The target was a bacterial DUF2493 domain-containing protein, possibly represented here by a single domain. Its site consisted mainly of an arginine-rich loop and the start of the following helix, with a few neighbouring residues.

Target sequence: MRVAIVGSRDRKDREAVAAAVRALPSGTVVVSGGCDGPDIWAAETARECGLEVVEHLPDLTGCRRRHEYTEAYYARNRVVAADCDQMIAFVNQARKGGTEYTIKQALKAGKPVQIM

Starting antibody Fv (VH and VL): VH: DVQLQESGPSLVKPSQTLSLTCSVTGDSVDEGYWSWIRKFPGNRLEYMGYVNYDGNTKYNPSLKSRISITRDTSKNQYYLDLNSVTTEDTATYYCANNNFEYWGQGTLVTVSA VL: DIVLTQSPATLSVTPGNSVSLSCRASQSVSNKLHWYQQKSHESPRLLIKAASERASGIPSRFSGSGSGTDFTLSINSVETEDFGMYFCQQSYRQPVTFGGGTKLEIK

Structure prediction before any mutation:
Amino acid sequence: MRVAIVGSRDRKDREAVAAAVRALPSGTVVVSGGCDGPDIWAAETARECGLEVVEHLPDLTGCRRRHEYTEAYYARNRVVAADCDQMIAFVNQARKGGTEYTIKQALKAGKPVQIM
Amino acid sequence: DVQLQESGPSLVKPSQTLSLTCSVTGDSVDEGYWSWIRKFPGNRLEYMGYVNYDGNTKYNPSLKSRISITRDTSKNQYYLDLNSVTTEDTATYYCANNNFEYWGQGTLVTVSA
Amino acid sequence: DIVLTQSPATLSVTPGNSVSLSCRASQSVSNKLHWYQQKSHESPRLLIKAASERASGIPSRFSGSGSGTDFTLSINSVETEDFGMYFCQQSYRQPVTFGGGTKLEIK
């Protein structure tokens, strides 16, 4: 089973992310977007637990303008949502940003999302 | 058309703060990622960090408590401050965009008593 | 940190001959490996981005190949203007790192 762990870099609760990863069954593949915050914390904890980690990083090659970076990050988020069977999302208070986009992509594909 | 130019002192005393300015023309520091890189004697390149279009920074952990990168969008400039320098910080300092397609000419900074 | 190991450290070549420069990463960097030329007293110049894509204005005698951990910069029919330092750089994971360089010199 492939579980995506995503979240806002505004989150400070590293231990909450680690606890969520430690609760995953053995043999789970953790899918990560590689962003600062929950994405990296989840990947680190998953490796410590002996879980396989698959990271999808944005392709920033050739980007110069803000909107090109935005598009590259969104494309990466679509890959993360597509590559998982379910998602755990560590959201910010404002419920805004790239994490919300990724949640929407997973929900549109009929995948369960746990909001943290 | 993008041009970057470093400016600042060429000599800094140990324990002082090294402060450099990168002036950008042909593009906006409010777009993309803007980096500092240095080259030590012996041709070793070290990435120092960036400031991006959201004002966010990321620094090489080797420099973490000593480095600050800031920007002034009204002047279209961004800056490097490196605190508590030693002679080991003697290097040629470059500013560059995040794709490293455009580099400044570089400025040699010597740290010496 | 991802370590990039370039070999050889120095490569002597007669103009007109072809050469290959190696860059090996300590872990996979996908295709996020870039090549730069730096001549004496100049700033680095981007040659190849994303392992194989020539930057604007770079002559076709320069080409890049590889993915993952093993990358090659090839220079077909070296010209006298090609002598200098060559660096690889990865943008896969922070911090960005550079290889130690290969000096291309006249034989």
């Amino acid at each position: 089973m492939r579980v995506a762990i995503v979240g806002s870099r505004d989150r400070k609760d590293r231990e909450a992310v680690a606890a969520a990863v430690r609760a995953l069954p053995s043999g789970t593949v953790v899918v990560s977007g590689g962003c600062d915050g929950p994405d990296i914390w989840a990947a680190e904890t998953a490796r410590e637990c002996g879980l396989e980690v698959v990271e999808h990083l944005p392709d920033l090659t050739g980007c110069r303008r803000r909107h090109e970076y935005t598009e590259a990050y969104y494309a990466r988020n679509r890959v993360v949502a597509a590559d998982c069977d379910q998602m755990i999302a560590f959201v910010n208070q404002a419920r805004k940003g790239g994490t919300e986009y990724t949640i929407k992509q997973a929900l549109k594909a009929g995948k369960p999302v746990q909001i943290m | 058309d993008v041009q970057l130019q470093e400016s600042g002192p060429s000599l800094v005393k140990p324990s002082q703060t090294l402060s450099l300015t990168c002036s950008v023309t042909g593009d906006s520091v409010d777009e993309g990622y803007w980096s500092w890189i240095r080259k030590f004697p012996g041709n070793r390149l070290e990435y120092m960090g960036y400031v991006n279009y959201d004002g966010n920074t990321k620094y090489n952990p080797s420099l973490k408590s000593r480095i600050s990168i800031t920007r002034d969008t009204s002047k279209n400039q961004y800056y490097l401050d490196l605190n508590s320098v030693t002679t080991e910080d003697t290097a040629t300092y470059y500013c560059a965009n995040n794709n490293f397609e455009y580099w400044g000419q570089g400025t040699l900074v010597t740290v010496s008593a | 940190d991802i370590v990039l190991t370039q070999s050889p450290a120095t490569l002597s070549v007669t103009p007109g001959n072809s050469v290959s420069l190696s860059c090996r990463a300590s872990q996979s960097v996908s295709n996020k490996l870039h090549w730069y030329q730096q001549k004496s007293h100049e700033s680095p110049r981007l040659l190849i981005k994303a392992a194989s894509e020539r930057a604007s204005g770079i002559p076709s005698r320069f080409s890049g190949s590889g993915s993952g951990t093993d990358f090659t910069l090839s220079i077909n029919s070296v010209e006298t203007e090609d002598f200098g330092m060559y660096f690889c750089q990865q943008s896969y994971r922070q911090p960005v790192t550079f290889g130690g360089g290969t000096k291309l010199e006249i034989k």

All structures and outcomes below were computed, and none rests on a binding measurement. Heavy- and light-chain residues carry the prefixes H: and L:, and target residues carry none. Numbering is sequential along each chain and follows no antibody scheme.

The first candidate carried H:Tyr33Asp in CDR-H1, where the tyrosine lay against Tyr69 and hydrogen-bonded to Tyr73. The variant was predicted to bind far more weakly than the starting design. It could not be placed reliably on the target. A short carboxylate probably could neither cover Tyr69 nor reach Tyr73, and the tyrosine was retained.

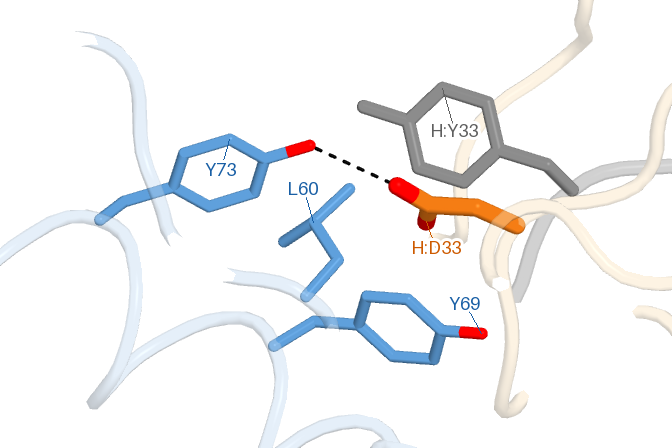
H:Tyr33Asp with target Leu60, Tyr69 and Tyr73; in the close-ups, the old side chain is gray, the new one orange and target residues blue. Throughout, dashed lines are the polar contacts of just the one model drawn; some don't hold up in repeat predictions, and the text doesn't count them.

H:Glu101Asp shortened a CDR-H3 side chain that had made no consistent contact with the target. Predicted engagement of the target intensified, and this candidate became the best design so far. H:Asp101 formed a salt bridge with Arg64, and H:Asn99 gained a hydrogen bond to the Gly62 backbone. Since the charge was unchanged, the benefit probably came from better placement of the carboxylate.

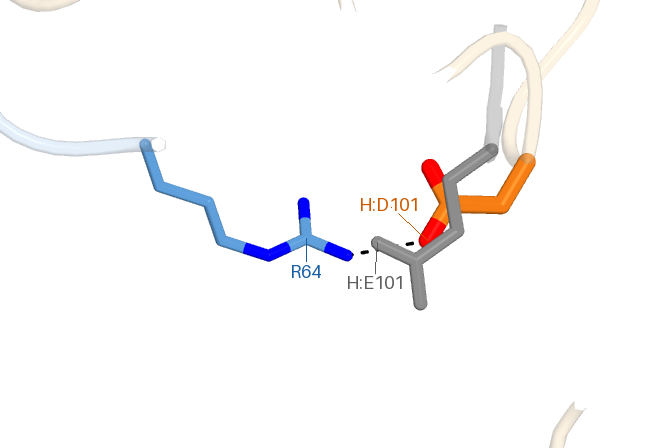
H:Glu101Asp with target Arg64.

H:Asn98Leu replaced a CDR-H3 amide that hydrogen-bonded to Tyr69. In the prediction, the candidate performed like the best design so far, and it was not adopted. The leucine rested against Tyr69, H:Tyr102 gained a hydrogen bond to Arg64, and H:Asn99 exchanged its Gly62 contacts for a bond to the Leu60 backbone. Nonpolar contact and these adjustments apparently offset what was lost.

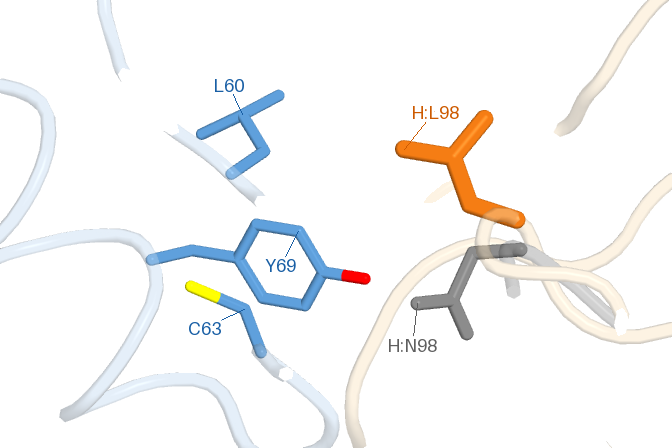
H:Asn98Leu with target Leu60, Cys63 and Tyr69.

The next candidate combined H:Gly32Asn + H:Asn98Ser + L:Tyr92Gly. The CDR-H1 glycine had only grazed Arg64 and Tyr69, the asparagine had bonded to Tyr69, and the CDR-L3 tyrosine had lain against Leu57. Computed binding went down, and the edits were discarded. H:Asn32 contacted Arg64 and hydrogen-bonded to Tyr69, while L:Lys49 met Thr61. However, H:Ser98 made no lasting contact, L:Gly92 scarcely reached Leu57, and H:Asn99 lost Gly62. The losses plausibly outweighed the gains, although no single edit could be blamed.

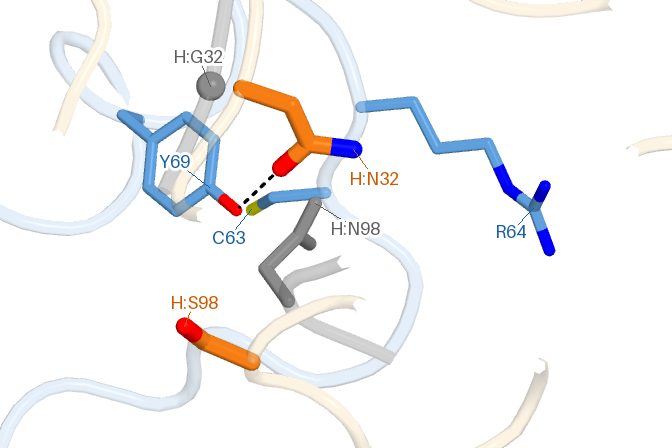
H:Gly32Asn + H:Asn98Ser with target Cys63, Arg64 and Tyr69.

H:Glu31Tyr altered a CDR-H1 residue that ran alongside Arg65 and hydrogen-bonded to the Arg66 backbone. The edit appeared to compromise modelled binding severely and was rejected. No dependable complex emerged. The ring may have been too bulky here, and it also removed a negative charge from beside a run of arginines.

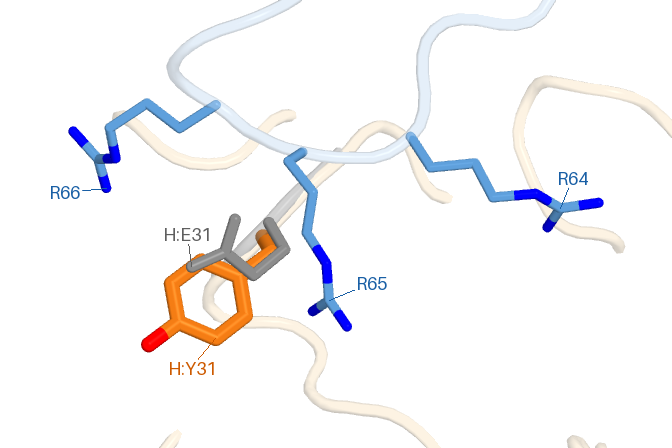
H:Glu31Tyr, superimposed on the earlier design's pose, with target Arg64, Arg65 and Arg66.

H:Asp30Trp + H:Asp101Glu + L:Arg93Lys changed residues that formed salt bridges with Arg66, Arg64 and Glu55, respectively; the backbone of H:Asp30 also bonded to Arg66. This variant was expected to bind far more weakly than the best design so far and was dropped. Its position on the target was uncertain. Disturbing the charge pairs in CDR-H1, CDR-H3 and CDR-L3 together was a likely cause, but their separate shares were unresolved.

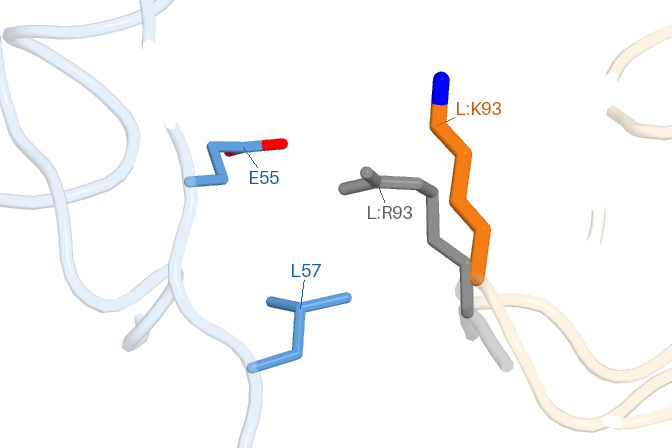
L:Arg93Lys, superimposed on the earlier design's pose, with target Glu55 and Leu57.

H:Glu31Pro returned to the glutamate that contacted Arg65 and the Arg66 backbone. Predicted engagement waned sharply, and the glutamate stayed. The model gave no trustworthy binding arrangement. Proline might have distorted the loop, but the similar result with tyrosine suggested a shared cause: loss of a flexible, acidic side chain able to accept a backbone hydrogen bond.

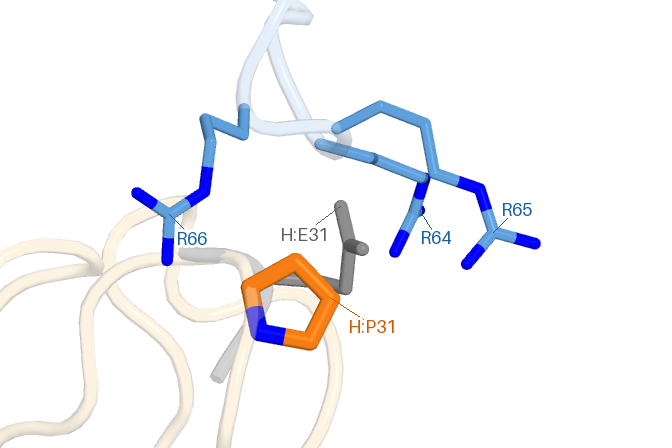
H:Glu31Pro, superimposed on the earlier design's pose, with target Arg64, Arg65 and Arg66.

L:Tyr92Asp replaced the CDR-L3 ring that lay against Leu57. The candidate was computed to underperform the best design so far by a wide margin and was set aside. Its docking was unreliable. Aspartate offers little nonpolar surface to a leucine and would have brought negative charge near Glu55 and Asp59. Together with the earlier glycine-containing variant, this suggested a need for hydrophobic bulk here.

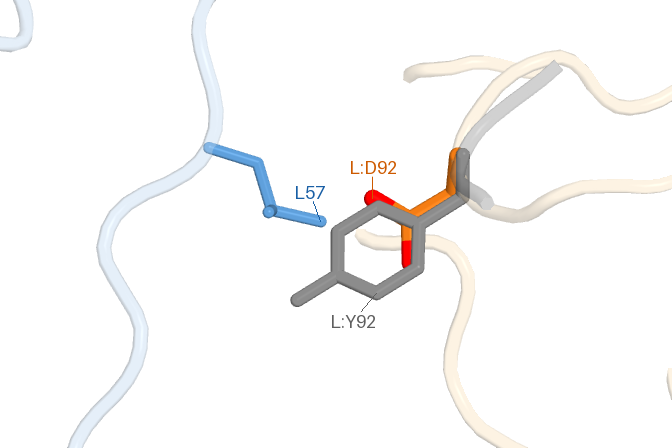
L:Tyr92Asp with target Leu57.

L:Arg93Lys was then examined alone, at the arginine that paired with Glu55. Predicted binding fell, and the arginine was kept. The lysine did not preserve the salt bridge and instead lay near the like-charged Arg47. Positive charge alone thus seemed insufficient, perhaps because the bridge depended on the reach and broad hydrogen-bonding group of arginine. The decline was smaller than in the earlier combination, implying that the heavy-chain edits had contributed there.

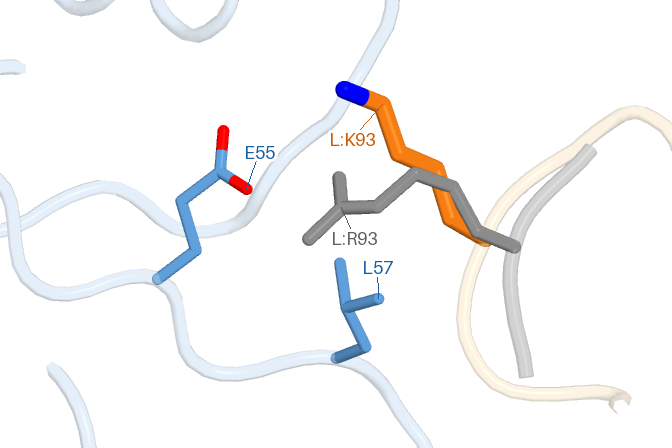
L:Arg93Lys with target Glu55 and Leu57.

H:Asp54Glu lengthened a CDR-H2 residue that formed a salt bridge with Arg66. The edit appeared neutral in the model and was not carried forward. H:Glu54 had no persistent partner, while H:Glu31 gained contact with Arg66. The bridge was apparently dispensable, possibly because other CDR-H1 and CDR-H2 residues still engaged that arginine.

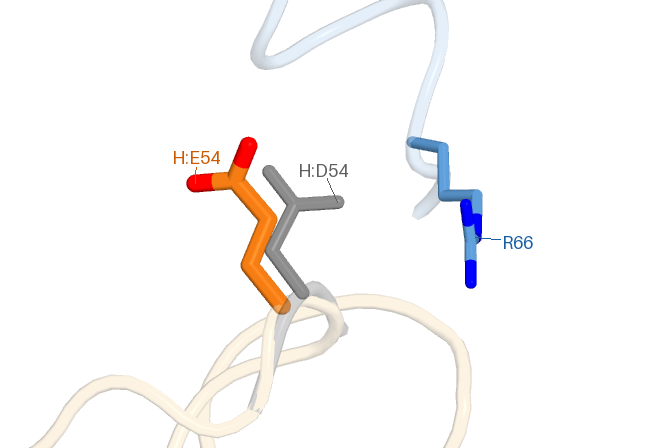
H:Asp54Glu with target Arg66.

H:Gly32Asp added a side chain where the CDR-H1 glycine had only brushed Arg64 and Tyr69. The variant was predicted to bind more tightly and became the best design so far. The aspartate nestled against both residues and hydrogen-bonded to Tyr69, probably filling unused space with a charge suited to the basic surroundings. Asparagine had made similar contacts, so the decline of that earlier candidate may have arisen from its other edits, or in part from asparagine's lack of charge.

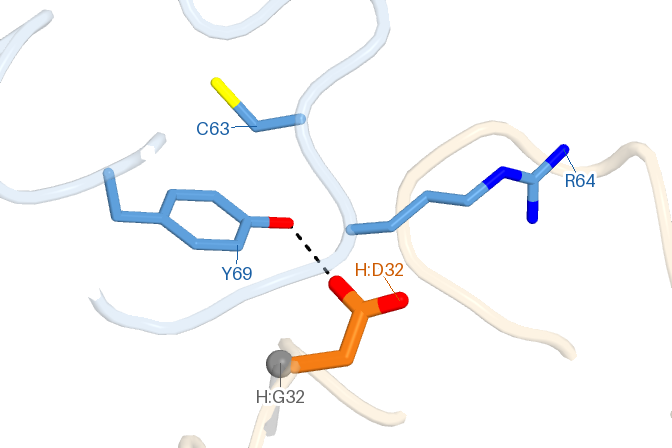
H:Gly32Asp with target Cys63, Arg64 and Tyr69.

The following candidate carried H:Tyr53Arg + H:Asp54Thr + L:Ala50Arg. In CDR-H2, the tyrosine had lain against Arg66 and Tyr69, with its backbone bonded to Arg66, and the aspartate had paired with the same arginine. The CDR-L2 alanine had been marginally in contact with Thr61. Modelled engagement dropped steeply, and none of the edits was kept. No well-defined complex was obtained. Adding arginines and removing an acid probably caused repulsion at this basic site, compounded by loss of the ring, although the effects could not be separated.

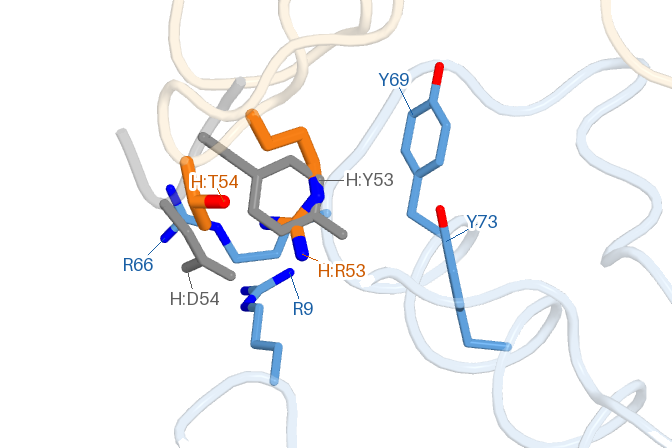
H:Tyr53Arg + H:Asp54Thr with target Arg9, Arg66, Tyr69 and Tyr73.

H:Asn56Glu changed a CDR-H2 residue that only just reached Arg9. The candidate was predicted to perform on a par with the best design so far and was not adopted. The glutamate did form a salt bridge with Arg9. Such a pair at the edge of an interface may barely repay the cost of shedding water and immobilizing long side chains.

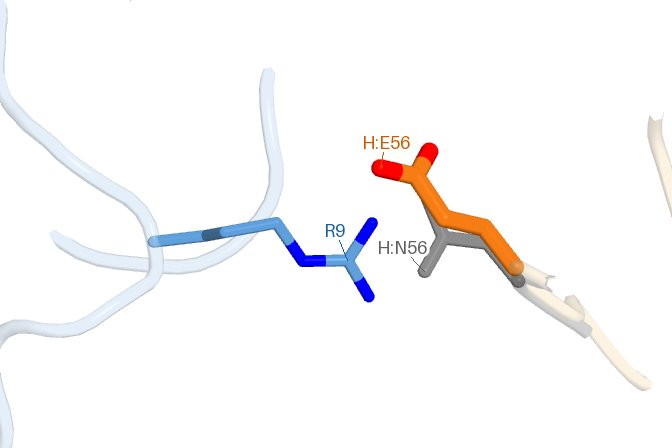
H:Asn56Glu with target Arg9.

H:Asn56Glu + H:Asn98Leu + L:Val96Tyr combined two previously tested edits with one in CDR-L3. H:Asn56 had skirted Arg9, H:Asn98 had by now bonded to both Tyr69 and the Leu60 backbone, and L:Val96 had lacked a regular target contact. Computed binding went up, making this the best design so far. H:Glu56 paired with Arg9, and H:Leu98 sat against Leu60 and Tyr69. H:Asn99 switched from Gly62 to the Leu60 backbone, and the bridge between H:Asp101 and Arg64 disappeared. L:Tyr96 did not consistently touch the target either.

Each heavy-chain edit had been neutral alone, although the leucine had been tested before H:Asp32 was present. Small benefits may have added up, or the tyrosine may have supported the loops indirectly, but the contacts did not identify the source of the gain.

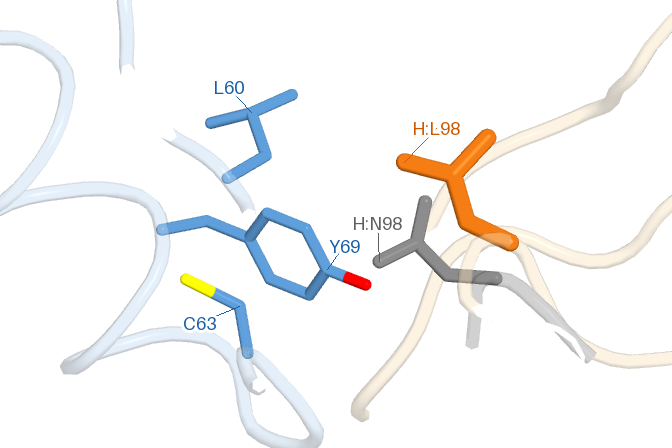
H:Asn98Leu with target Leu60, Cys63 and Tyr69.

H:Asn99Tyr replaced the CDR-H3 residue that hydrogen-bonded to the backbones of Leu60 and Cys63 and touched Thr61. The edit appeared strongly detrimental to predicted binding and was rejected. The tyrosine lay against Leu60 and Thr61 but formed neither hydrogen bond. A compact amide, able to both donate and accept, probably fitted the exposed backbone of this loop in a way that a ring could not.

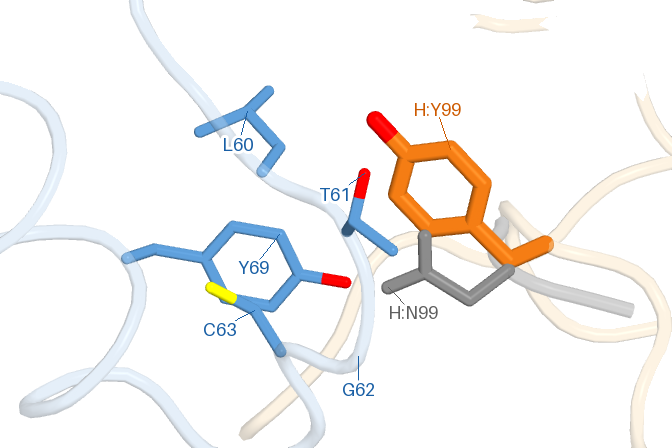
H:Asn99Tyr with target Leu60, Thr61, Gly62, Cys63 and Tyr69.

H:Asp54Glu was retested in the updated design, where the aspartate still paired with Arg66. The variant and the best design so far were expected to bind about equally, so the aspartate remained. Again the salt bridge was lost and H:Glu31 gained contact with Arg66. H:Tyr33 also lost its hydrogen bond to Tyr73, which suggested that its ring contact with Tyr69 mattered more than that bond.

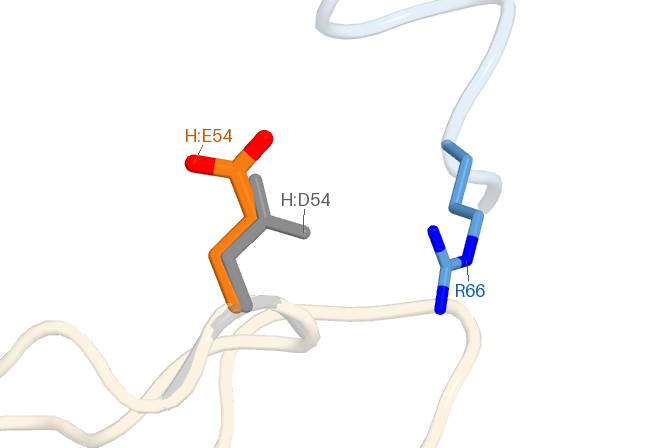
H:Asp54Glu with target Arg66.

L:Ala55Met enlarged a CDR-L2 residue that had no sustained contact with the target. Predicted engagement was essentially unchanged, and the edit was not retained. The methionine likewise found no partner, presumably because it lay too far from the site.

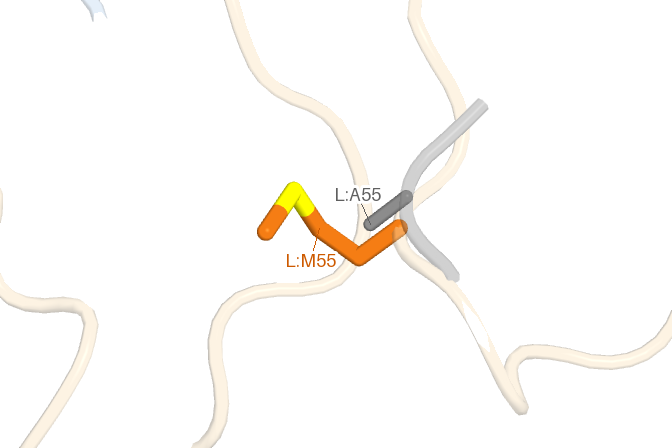
L:Ala55Met, with no target residue near enough to be drawn.

The best design overall carried H:Gly32Asp + H:Asn56Glu + H:Asn98Leu + H:Glu101Asp + L:Val96Tyr. It was predicted to bind far better than the starting design, and its interface was modelled with confidence.

Final sequence: VH: DVQLQESGPSLVKPSQTLSLTCSVTGDSVDEDYWSWIRKFPGNRLEYMGYVNYDGETKYNPSLKSRISITRDTSKNQYYLDLNSVTTEDTATYYCANLNFDYWGQGTLVTVSA VL: DIVLTQSPATLSVTPGNSVSLSCRASQSVSNKLHWYQQKSHESPRLLIKAASERASGIPSRFSGSGSGTDFTLSINSVETEDFGMYFCQQSYRQPYTFGGGTKLEIK

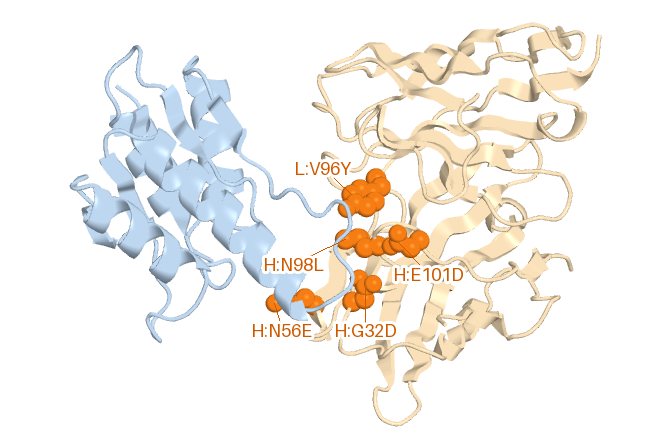
The whole final complex, with the target pale blue, the binder pale orange and side chains that differ from the start shown as orange spheres.

Taken together, the predictions favored an acidic heavy-chain surface facing Arg64, Arg65 and Arg66, provided by H:Asp27, H:Asp30, H:Glu31 and H:Asp32. Among these, H:Glu31 tolerated neither replacement tried, and H:Asp32 was beneficial on its own. Aspartate was also preferred to glutamate at H:101, although its salt bridge did not persist. Around Tyr69, the models favored rings at H:33 and H:53 and accommodated leucine at H:98, while the Leu60–Cys63 backbone called for a small amide at H:99. On the light chain, they favored tyrosine at L:92 against Leu57 and arginine at L:93 opposite Glu55. Untested salt bridges from L:Lys32 to Asp59 and from H:Lys58 to Asp36 also remained in the interface.

The predictions argued against replacing the rings at H:33 or L:92 with acids, trading the backbone hydrogen bonds of H:31 or H:99 for bulk, and substituting lysine for L:Arg93. More tentatively, they disfavored extra positive charge near the target's arginines. Salt bridges from H:54 and H:56 counted for little individually, so charge complementarity appeared most useful where the side chain also fitted closely against the target.